# Reworking a nanobody against a Tsi6 domain-containing protein

The target was a Tsi6 domain-containing protein from Bacteroidota, possibly a single domain of the full protein. The nanobody's site lay on its helices, where acidic and basic side chains mingle with hydrophobic ones.

Target sequence: MTNTENLRNACEAASQVFAKINKGRYIDLQSKLEYCIGSYDHDKNPVGLYEFGEVAVMELKAFKEQNPRKVNKKIIEDLEKSLKS

Starting nanobody: EVQLVESGGGLVQPGGSLRLSCAASGRISGVIVLGWFRQAPGKGRELVASIFIRFGSTYYPDSVEGRFTISRDNAKRMVYLQMNSLRAEDTAVYYCAALAFLPGGREEIYWGQGTQVTVSS

Folding the sequences together gives this model.
């Protein structure tokens, strides 16, 4: 699996976490992530995944600080690794 | 490590404007995203603006889009949040935040101490 394919899948996992913890706060970010996933699937341009992947890391870390048992750290770690290219 | 110091909070009437400032210092060369979060009483921290350092791309949730603008001044190592058309629901402690690389490829979020914004008649 290519490095950008790993990023795409990590962003999808983050989107699913946001859907699960969604109280309206993450709908906008989730929508951005889903758009970027679909765009990548179509033309393999990963620019949006890199940008919104980093925003997702920031949001997940901020949420995990106040809700440590509600986010699996592996999801954050996988996303961090895939953003490093 | 990154140190962040916010300023500019205060009391403002509904419909008013306020500009928050955040001075960044320390190992800022590794910063990936700068942002503003807010936390109202009894609620979790909510991201209200972010700027991606490499390309300058911004993100806002719908609740503040069109009213809030994040910007930065690289020479002064400052980040700003311009808040217009303020509403009572914008009342919160506002935190400057930075996401930065650590050695080994992990990322760390750093927080300022917060500045109170109160929107009241």
């Amino acid at each position: 699996m290519t490095n950008t394919e790993n990023l795409r899948n990590a962003c999808e996992a983050a989107s699913q976490v946001f859907a699960k913890i969604n109280k309206g706060r993450y709908i906008d970010l989730q929508s951005k992530l889903e758009y970027c996933i679909g765009s990548y699937d179509h033309d393999k341009n990963p620019v949006g995944l890199y940008e919104f992947g980093e925003v997702a890391v920031m949001e997940l870390k901020a949420f995990k600080e106040q809700n440590p048992r509600k986010v699996n750290k592996k999801i954050i770690e996988d996303l961090e690794k895939s953003l490093k290219s | 490590e990154v140190q962040l110091v916010e300023s500019g909070g205060g009391l403002v009437q509904p419909g008013g404007s306020l500009r928050l400032s955040c001075a960044a210092s320390g190992r800022i060369s590794g910063v990936i995203v700068l942002g503003w979060f807010r936390q109202a009483p009894g609620k979790g921290r909510e991201l209200v603006a972010s700027i991606f350092i490499r390309f300058g791309s911004t993100y806002y949730p719908d609740s503040v889009e069109g009213r809030f603008t994040i910007s930065r001044d690289n020479a002064k190592r400052m980040v700003y949040l311009q808040m217009n058309s303020l509403r009572a629901e914008d009342t919160a402690v506002y935190y400057c935040a930075a996401l930065a690389f650590l050695p080994g490829g992990r990322e760390e979020i750093y927080w300022g101490q917060g500045t109170q914004v109160t929107v009241s008649s």

All structures and binding effects here were computed, not measured, and may be mistaken. Residues are numbered sequentially along each chain, not by an antibody scheme. Each design was made from the best one so far, called the parent sequence, and CDR1 to CDR3 are the nanobody's variable loops.

## Glu107Gln

In CDR3, Glu107 touched target Val57 and sat near two like charges, target Glu54 and Glu80. Changing it to glutamine was predicted to be highly damaging. Gln107 hydrogen-bonded to Glu54 and kept its backbone bonds to target Lys61 and Glu80, but left Val57. Removing a repulsive charge would ordinarily help, and these contacts do not explain the loss.

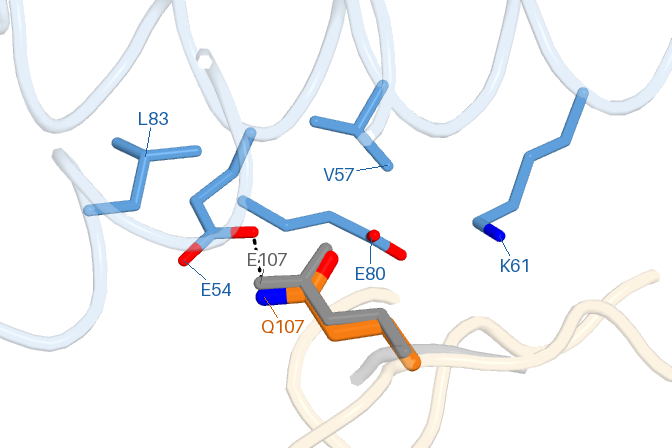
Glu107Gln, with the old side chain in gray, the new in orange, and target Glu54, Val57, Lys61 and Glu80 in blue. Dashes in these pictures mark polar contacts in a single prediction; only those that persist from model to model count as bonds in the text.

## Leu34Ile/Ser50Leu/Ala97Thr

The nanobody's Leu34 and Ala97 only grazed target Met58, as Ser50 did target Val55. This design was expected to be a much weaker binder. Leu50 and Thr97 both reached Met58 and Ile34 made no lasting contact, while nanobody Tyr59 lost its hold on target Leu29. The added bulk may have disturbed the neighboring fit.

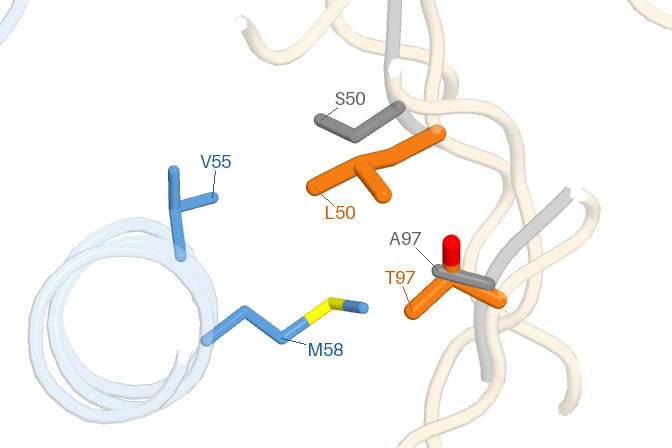
Ser50Leu and Ala97Thr beside target Val55 and Met58.

## Ser50Arg/Leu99Phe/Ile109Ala

In CDR3, Leu99 rested on target Val57 and Met58, and Ile109 on Met58, while Ser50 in CDR2 made little contact. Predicted binding fell sharply with all three replaced. No reliable bound arrangement emerged, so contacts could not apportion the blame.

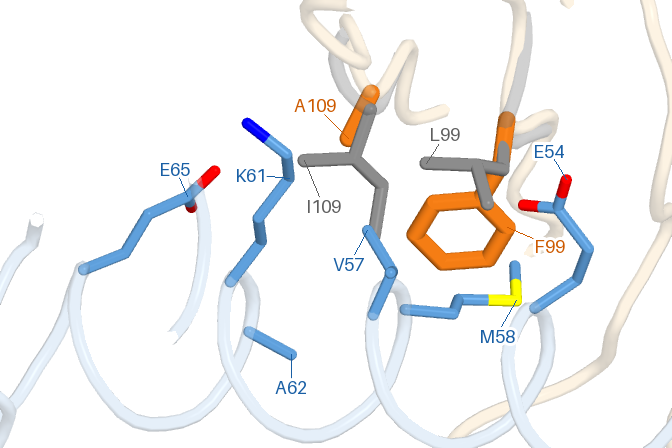
Leu99Phe and Ile109Ala, overlaid on the parent's pose, near target Val57, Met58 and Lys61.

## Ile32Phe/Leu99Thr

Ile32 in CDR1 lay against target Glu54, and Leu99 covered the target's Val57 and Met58. The pair of changes was predicted to be very damaging, and the complex could not be modelled with confidence. A small, polar threonine may cover that hydrophobic patch poorly, though the phenylalanine could also be responsible.

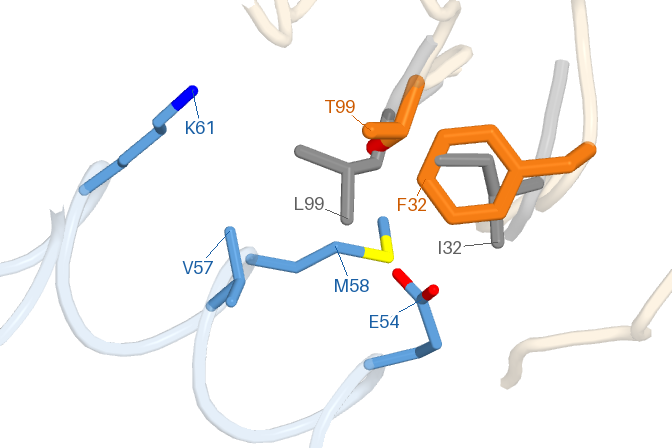
Ile32Phe and Leu99Thr with target Glu54, Val57, Met58 and Lys61.

## Ile32His/Glu107Tyr

The nanobody's Ile32 and Glu107 both sat by target Glu54. With histidine and tyrosine in their places, the design was predicted to bind more weakly. Both new residues hydrogen-bonded to Glu54, and Tyr107 also reached target Leu83, but nanobody Phe52 lost contact with Glu54. The new bonds may not have repaid the cost of displacing water and rearranging neighbors.

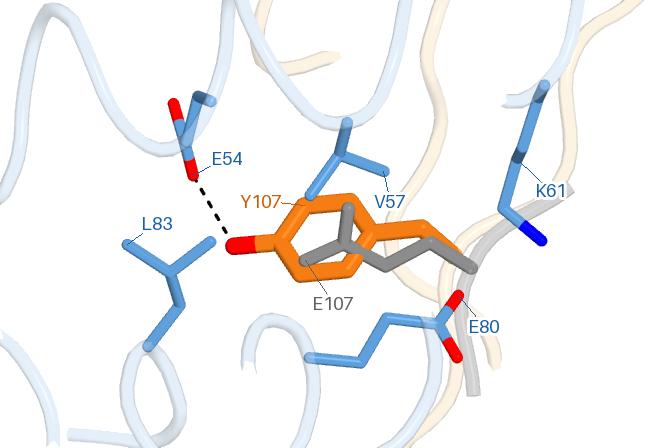
Glu107Tyr among target Glu54, Val57, Glu80 and Leu83.

## Ser57Asp

Ser57 in CDR2 made a hydrogen bond to target Glu51. Aspartate alone was expected to make a far weaker binder, and no convincing pose was found. The likely cause was the exchange of a hydrogen-bond donor for a negative charge right beside a glutamate.

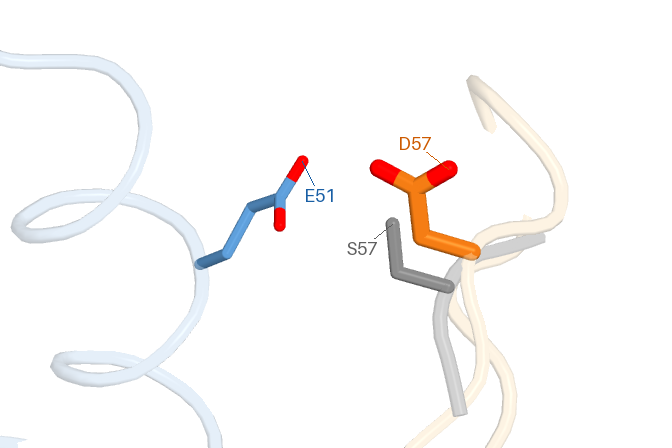
Ser57Asp next to target Glu51.

## Ser50Arg

This change altered only the nanobody's Ser50, which brushed target Val55. It was predicted to be severely damaging, leaving no dependable model of the complex. Arginine is long and charged, and probably found neither room nor enough water against this hydrophobic spot. It could account by itself for the result of Ser50Arg/Leu99Phe/Ile109Ala.

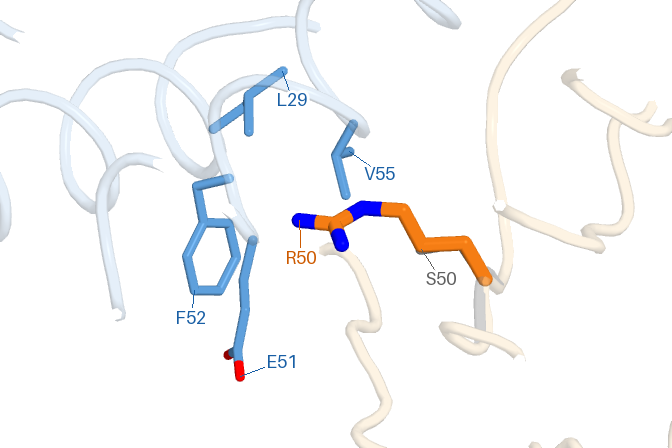
Ser50Arg, placed on the parent's pose, with target Leu29, Glu51, Phe52 and Val55.

## Tyr59Leu/Leu99Ile

Tyr59 in CDR2 nestled among target Asp28, Leu29, Lys32 and Phe52, hydrogen-bonding to the Leu29 backbone. Nanobody Leu99 lay on target Val57 and Met58. The design was predicted to bind much more weakly, and its placement was uncertain. Losing tyrosine's ring and hydroxyl is a plausible cause, although neither change was tested alone.

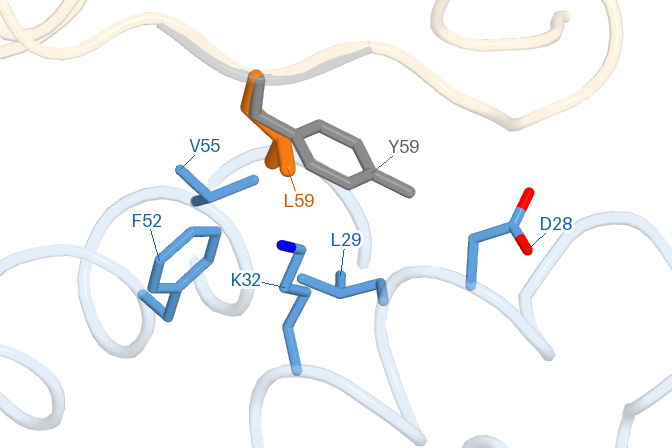
Tyr59Leu, superimposed on the parent's pose, by target Asp28, Leu29, Lys32 and Phe52.

## Ile32Phe/Leu34Asn/Arg106Lys

Arg106 in CDR3 formed a salt bridge with target Glu77, while in CDR1 Ile32 met target Glu54 and Leu34 skimmed target Met58. The combination brought a large drop in predicted binding. Phe32 and Asn34 kept similar contacts, but Lys106 left Glu77. That lost bridge may have mattered, even though nanobody Glu107 gained another with target Lys84.

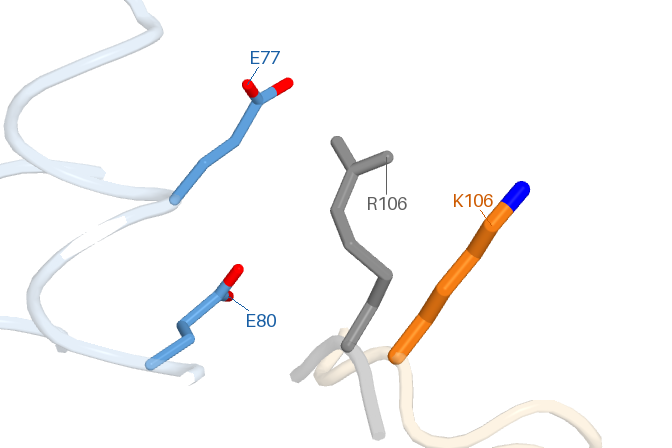
Arg106Lys with target Glu77 and Glu80.

## Leu34Arg/Ser57Tyr

The nanobody's Leu34 scarcely reached target Met58, whereas its Ser57 bonded to target Glu51. This design was expected to be a much weaker binder. Arg34 found no stable partner, and Tyr57 turned up against target Lys61 and Ile76. That relocation suggests the original arrangement could not accommodate one or both larger residues.

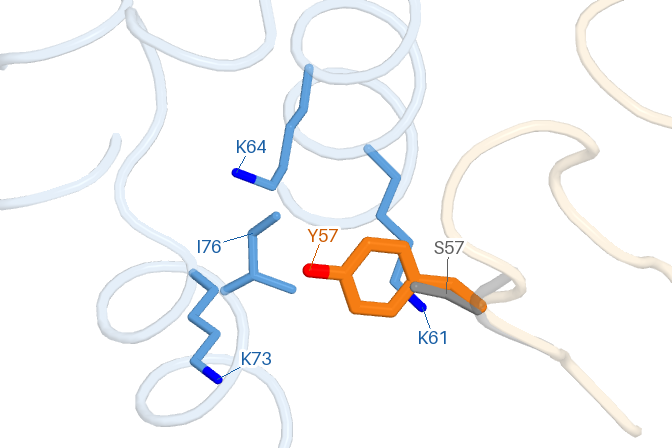
Ser57Tyr near target Lys61 and Ile76, with the parent nanobody laid onto the new pose.

## Ser50Arg/Leu99Tyr/Gly105Ser

Gly105 in CDR3 lightly touched target Glu80 and Lys84. It was changed along with Ser50, near target Val55, and Leu99, on target Val57 and Met58. The set was predicted to be highly damaging and gave no trustworthy pose. Since Ser50Arg had done the same alone, little could be learned about its companions.

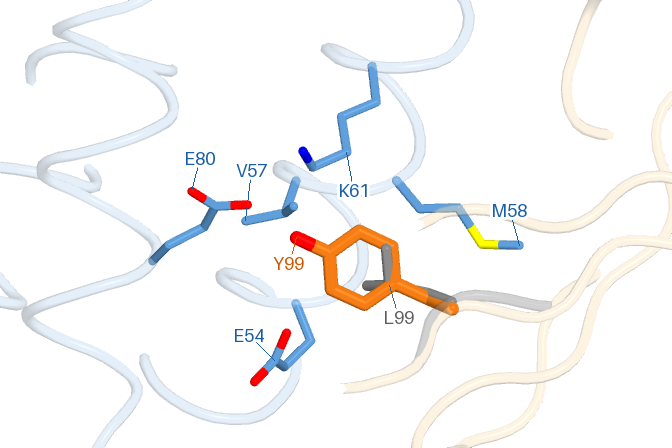
Leu99Tyr, overlaid on the parent's pose, among target Glu54, Val57, Met58 and Lys61.

## Ser50Met/Phe52Asn/Tyr59Ile

In CDR2, Ser50 bordered target Val55, Phe52 leaned on target Glu51 and Glu54, and Tyr59 gripped the region around target Leu29. Replacing all three was predicted to weaken binding. Met50 contacted target Val55, Met58 and Glu59, and Asn52 bonded to the Glu51 backbone. However, Ile59 reached only target Phe52 and Val55, and nanobody Asp62 let go of target Asp28. Loosening that edge probably outweighed the gains.

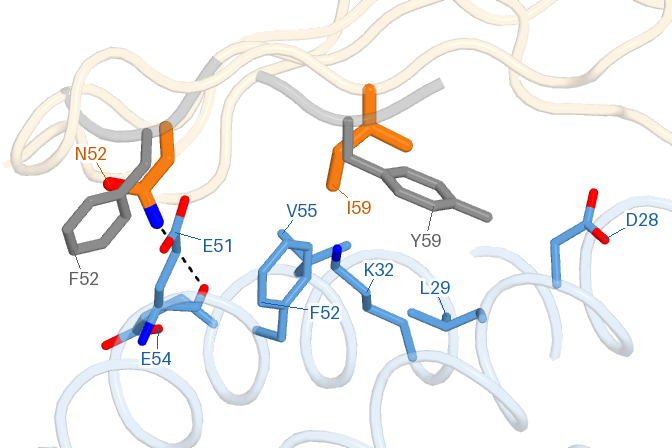
Tyr59Ile and Phe52Asn with target Leu29, Glu51, Phe52 and Val55.

## Ser57Thr/Ala98Met

The parent sequence was still the starting nanobody, with Ser57 bonded to target Glu51 and Ala98 just grazing target Met58. This pair was predicted to be advantageous, and the design became the parent sequence.

Thr57 kept the hydrogen bond and added packing against target Glu51 and Phe52, while Met98 remained marginal. Elsewhere, nanobody Gln39 bonded to target Gln66, and nanobody Phe55 met Glu51. Threonine retains serine's hydroxyl and adds a methyl group, which may explain the gain, though Met98 could have helped indirectly.

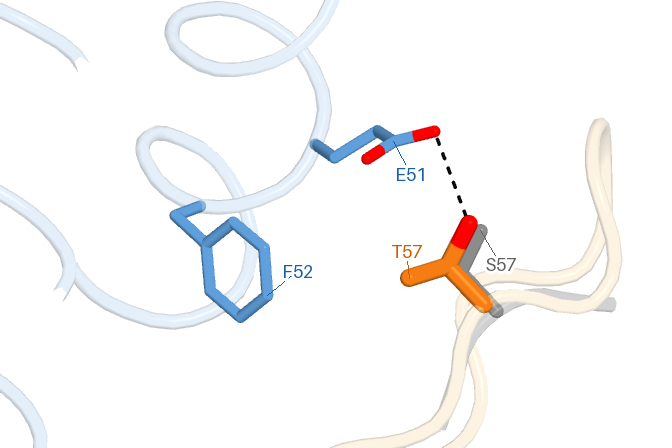
Ser57Thr beside target Glu51 and Phe52.

## Ile109Leu

Ile109 in CDR3 contacted only target Met58. With leucine there, the design was predicted to bind more tightly, and the change was carried forward. Leu109 spanned target Met58, Lys61 and Ala62, while nanobody Leu47 gained contact with Met58 and nanobody Leu99 with Lys61. The two isomers are the same size, so branching farther from the backbone apparently fitted this helix better.

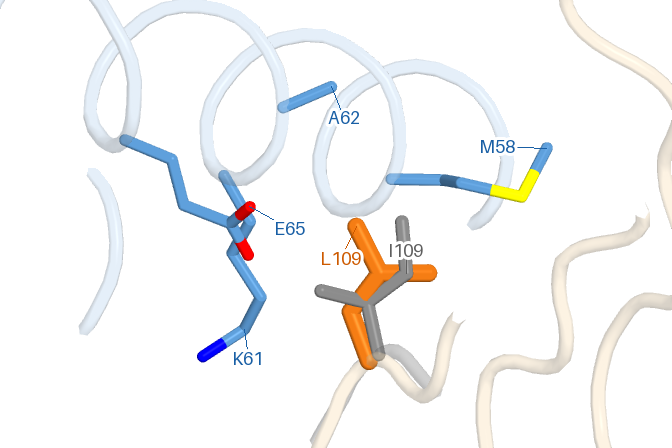
Ile109Leu against target Met58, Lys61, Ala62 and Glu65.

## Ser50Tyr

In the updated parent sequence, Ser50 made only glancing contact with target Val55 and Met58. Tyrosine was expected to give a far weaker binder. Its ring pressed on both residues, but nanobody Val33, Thr57 and Tyr59 lost contact with target Glu54, Phe52 and Asp28, respectively. It probably acted as a wedge, consistent with the other enlargements tried here.

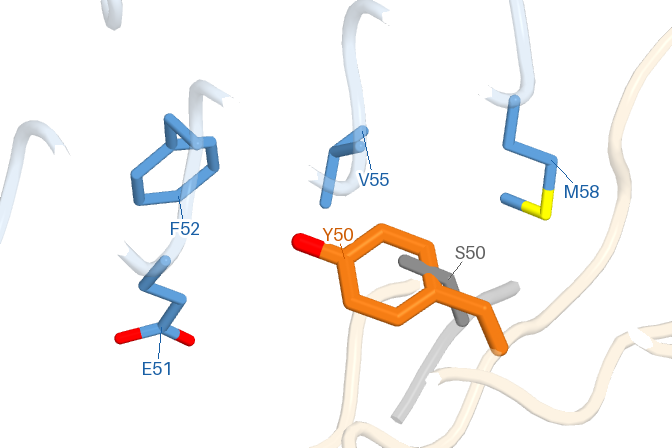
Ser50Tyr with target Glu51, Phe52, Val55 and Met58.

## Ile32Thr/Phe101Arg/Glu107Gln

The nanobody's Ile32 touched target Glu54, and its Phe101 rested on target Lys84. Its Glu107 now formed a salt bridge with Lys84 but remained close to target Glu54 and Glu80. The design was expected to be a stronger binder and became the parent sequence.

All three new residues met Glu54: Thr32 through packing, Arg101 through a salt bridge and Gln107 through a hydrogen bond. Together they probably complemented this acidic patch better. Glu107Gln alone had been predicted to be highly damaging in the starting nanobody, so its effect may depend on its neighbors.

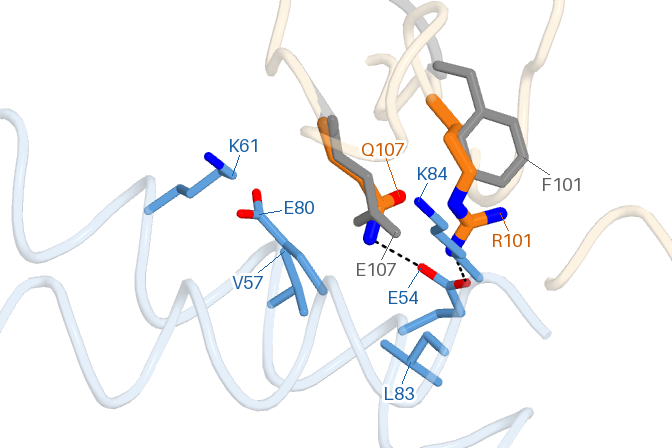
Glu107Gln and Phe101Arg among target Glu54, Lys61, Glu80 and Lys84.

## Phe52Arg/Tyr59Ile/Leu99Ile

The nanobody's Phe52 lay on target Glu51 and Glu54, its Tyr59 bonded to target Leu29, and its Leu99 covered target Val57, Met58 and Lys61. The design was predicted to bind more weakly and was not kept. Arg52 formed a salt bridge with Glu51, and Ile99 retained leucine's partners. But Ile59 lost Leu29, and backbone bonds from the nanobody framework to target Arg25 and Asp28 disappeared, again suggesting that this edge mattered.

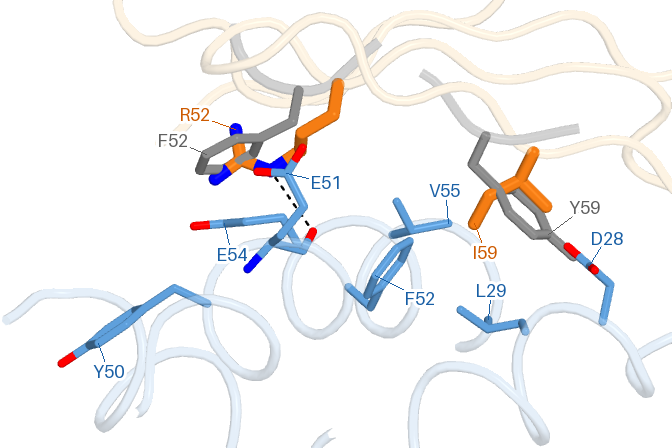
Tyr59Ile and Phe52Arg with target Asp28, Leu29, Glu51, Phe52 and Val55.

## What this target wants from a binder

The best design overall was Ile32Thr/Ser57Thr/Ala98Met/Phe101Arg/Glu107Gln/Ile109Leu. It was predicted to bind far more tightly than the starting nanobody, with a confidently modelled interface.

Final sequence: EVQLVESGGGLVQPGGSLRLSCAASGRISGVTVLGWFRQAPGKGRELVASIFIRFGTTYYPDSVEGRFTISRDNAKRMVYLQMNSLRAEDTAVYYCAMLARLPGGRQELYWGQGTQVTVSS

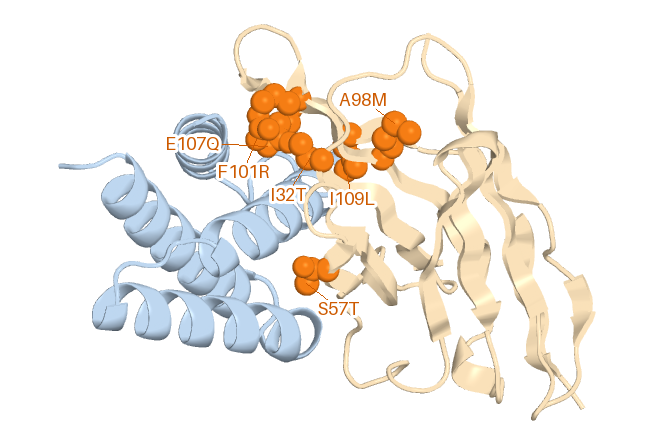
The whole final complex, with the target in pale blue, the nanobody in pale orange and the changed side chains as orange spheres.

The predictions favored hydrophobic cover around target Met58, supplied by nanobody Val33, Phe37, Leu47, Leu99 and Leu109, with Trp111 alongside. Leucine at 109 was the only gain traced to a single change. Every design replacing Leu99 fared worse, though each carried other changes too.

Near the target's glutamates, they favored hydrogen-bond donors and well-placed positive charge: nanobody Thr57 at target Glu51, and the combination of nanobody Thr32, Arg101 and Gln107 at target Glu54. They also favored designs that kept the nanobody's aromatic Phe52 and Tyr59, the latter bonded to the backbone of target Leu29.

The predictions argued against an acid at nanobody position 57 and against bulky replacements for Ser50. Extra contacts at one position were no assurance of tighter predicted binding, particularly when established contacts were lost elsewhere.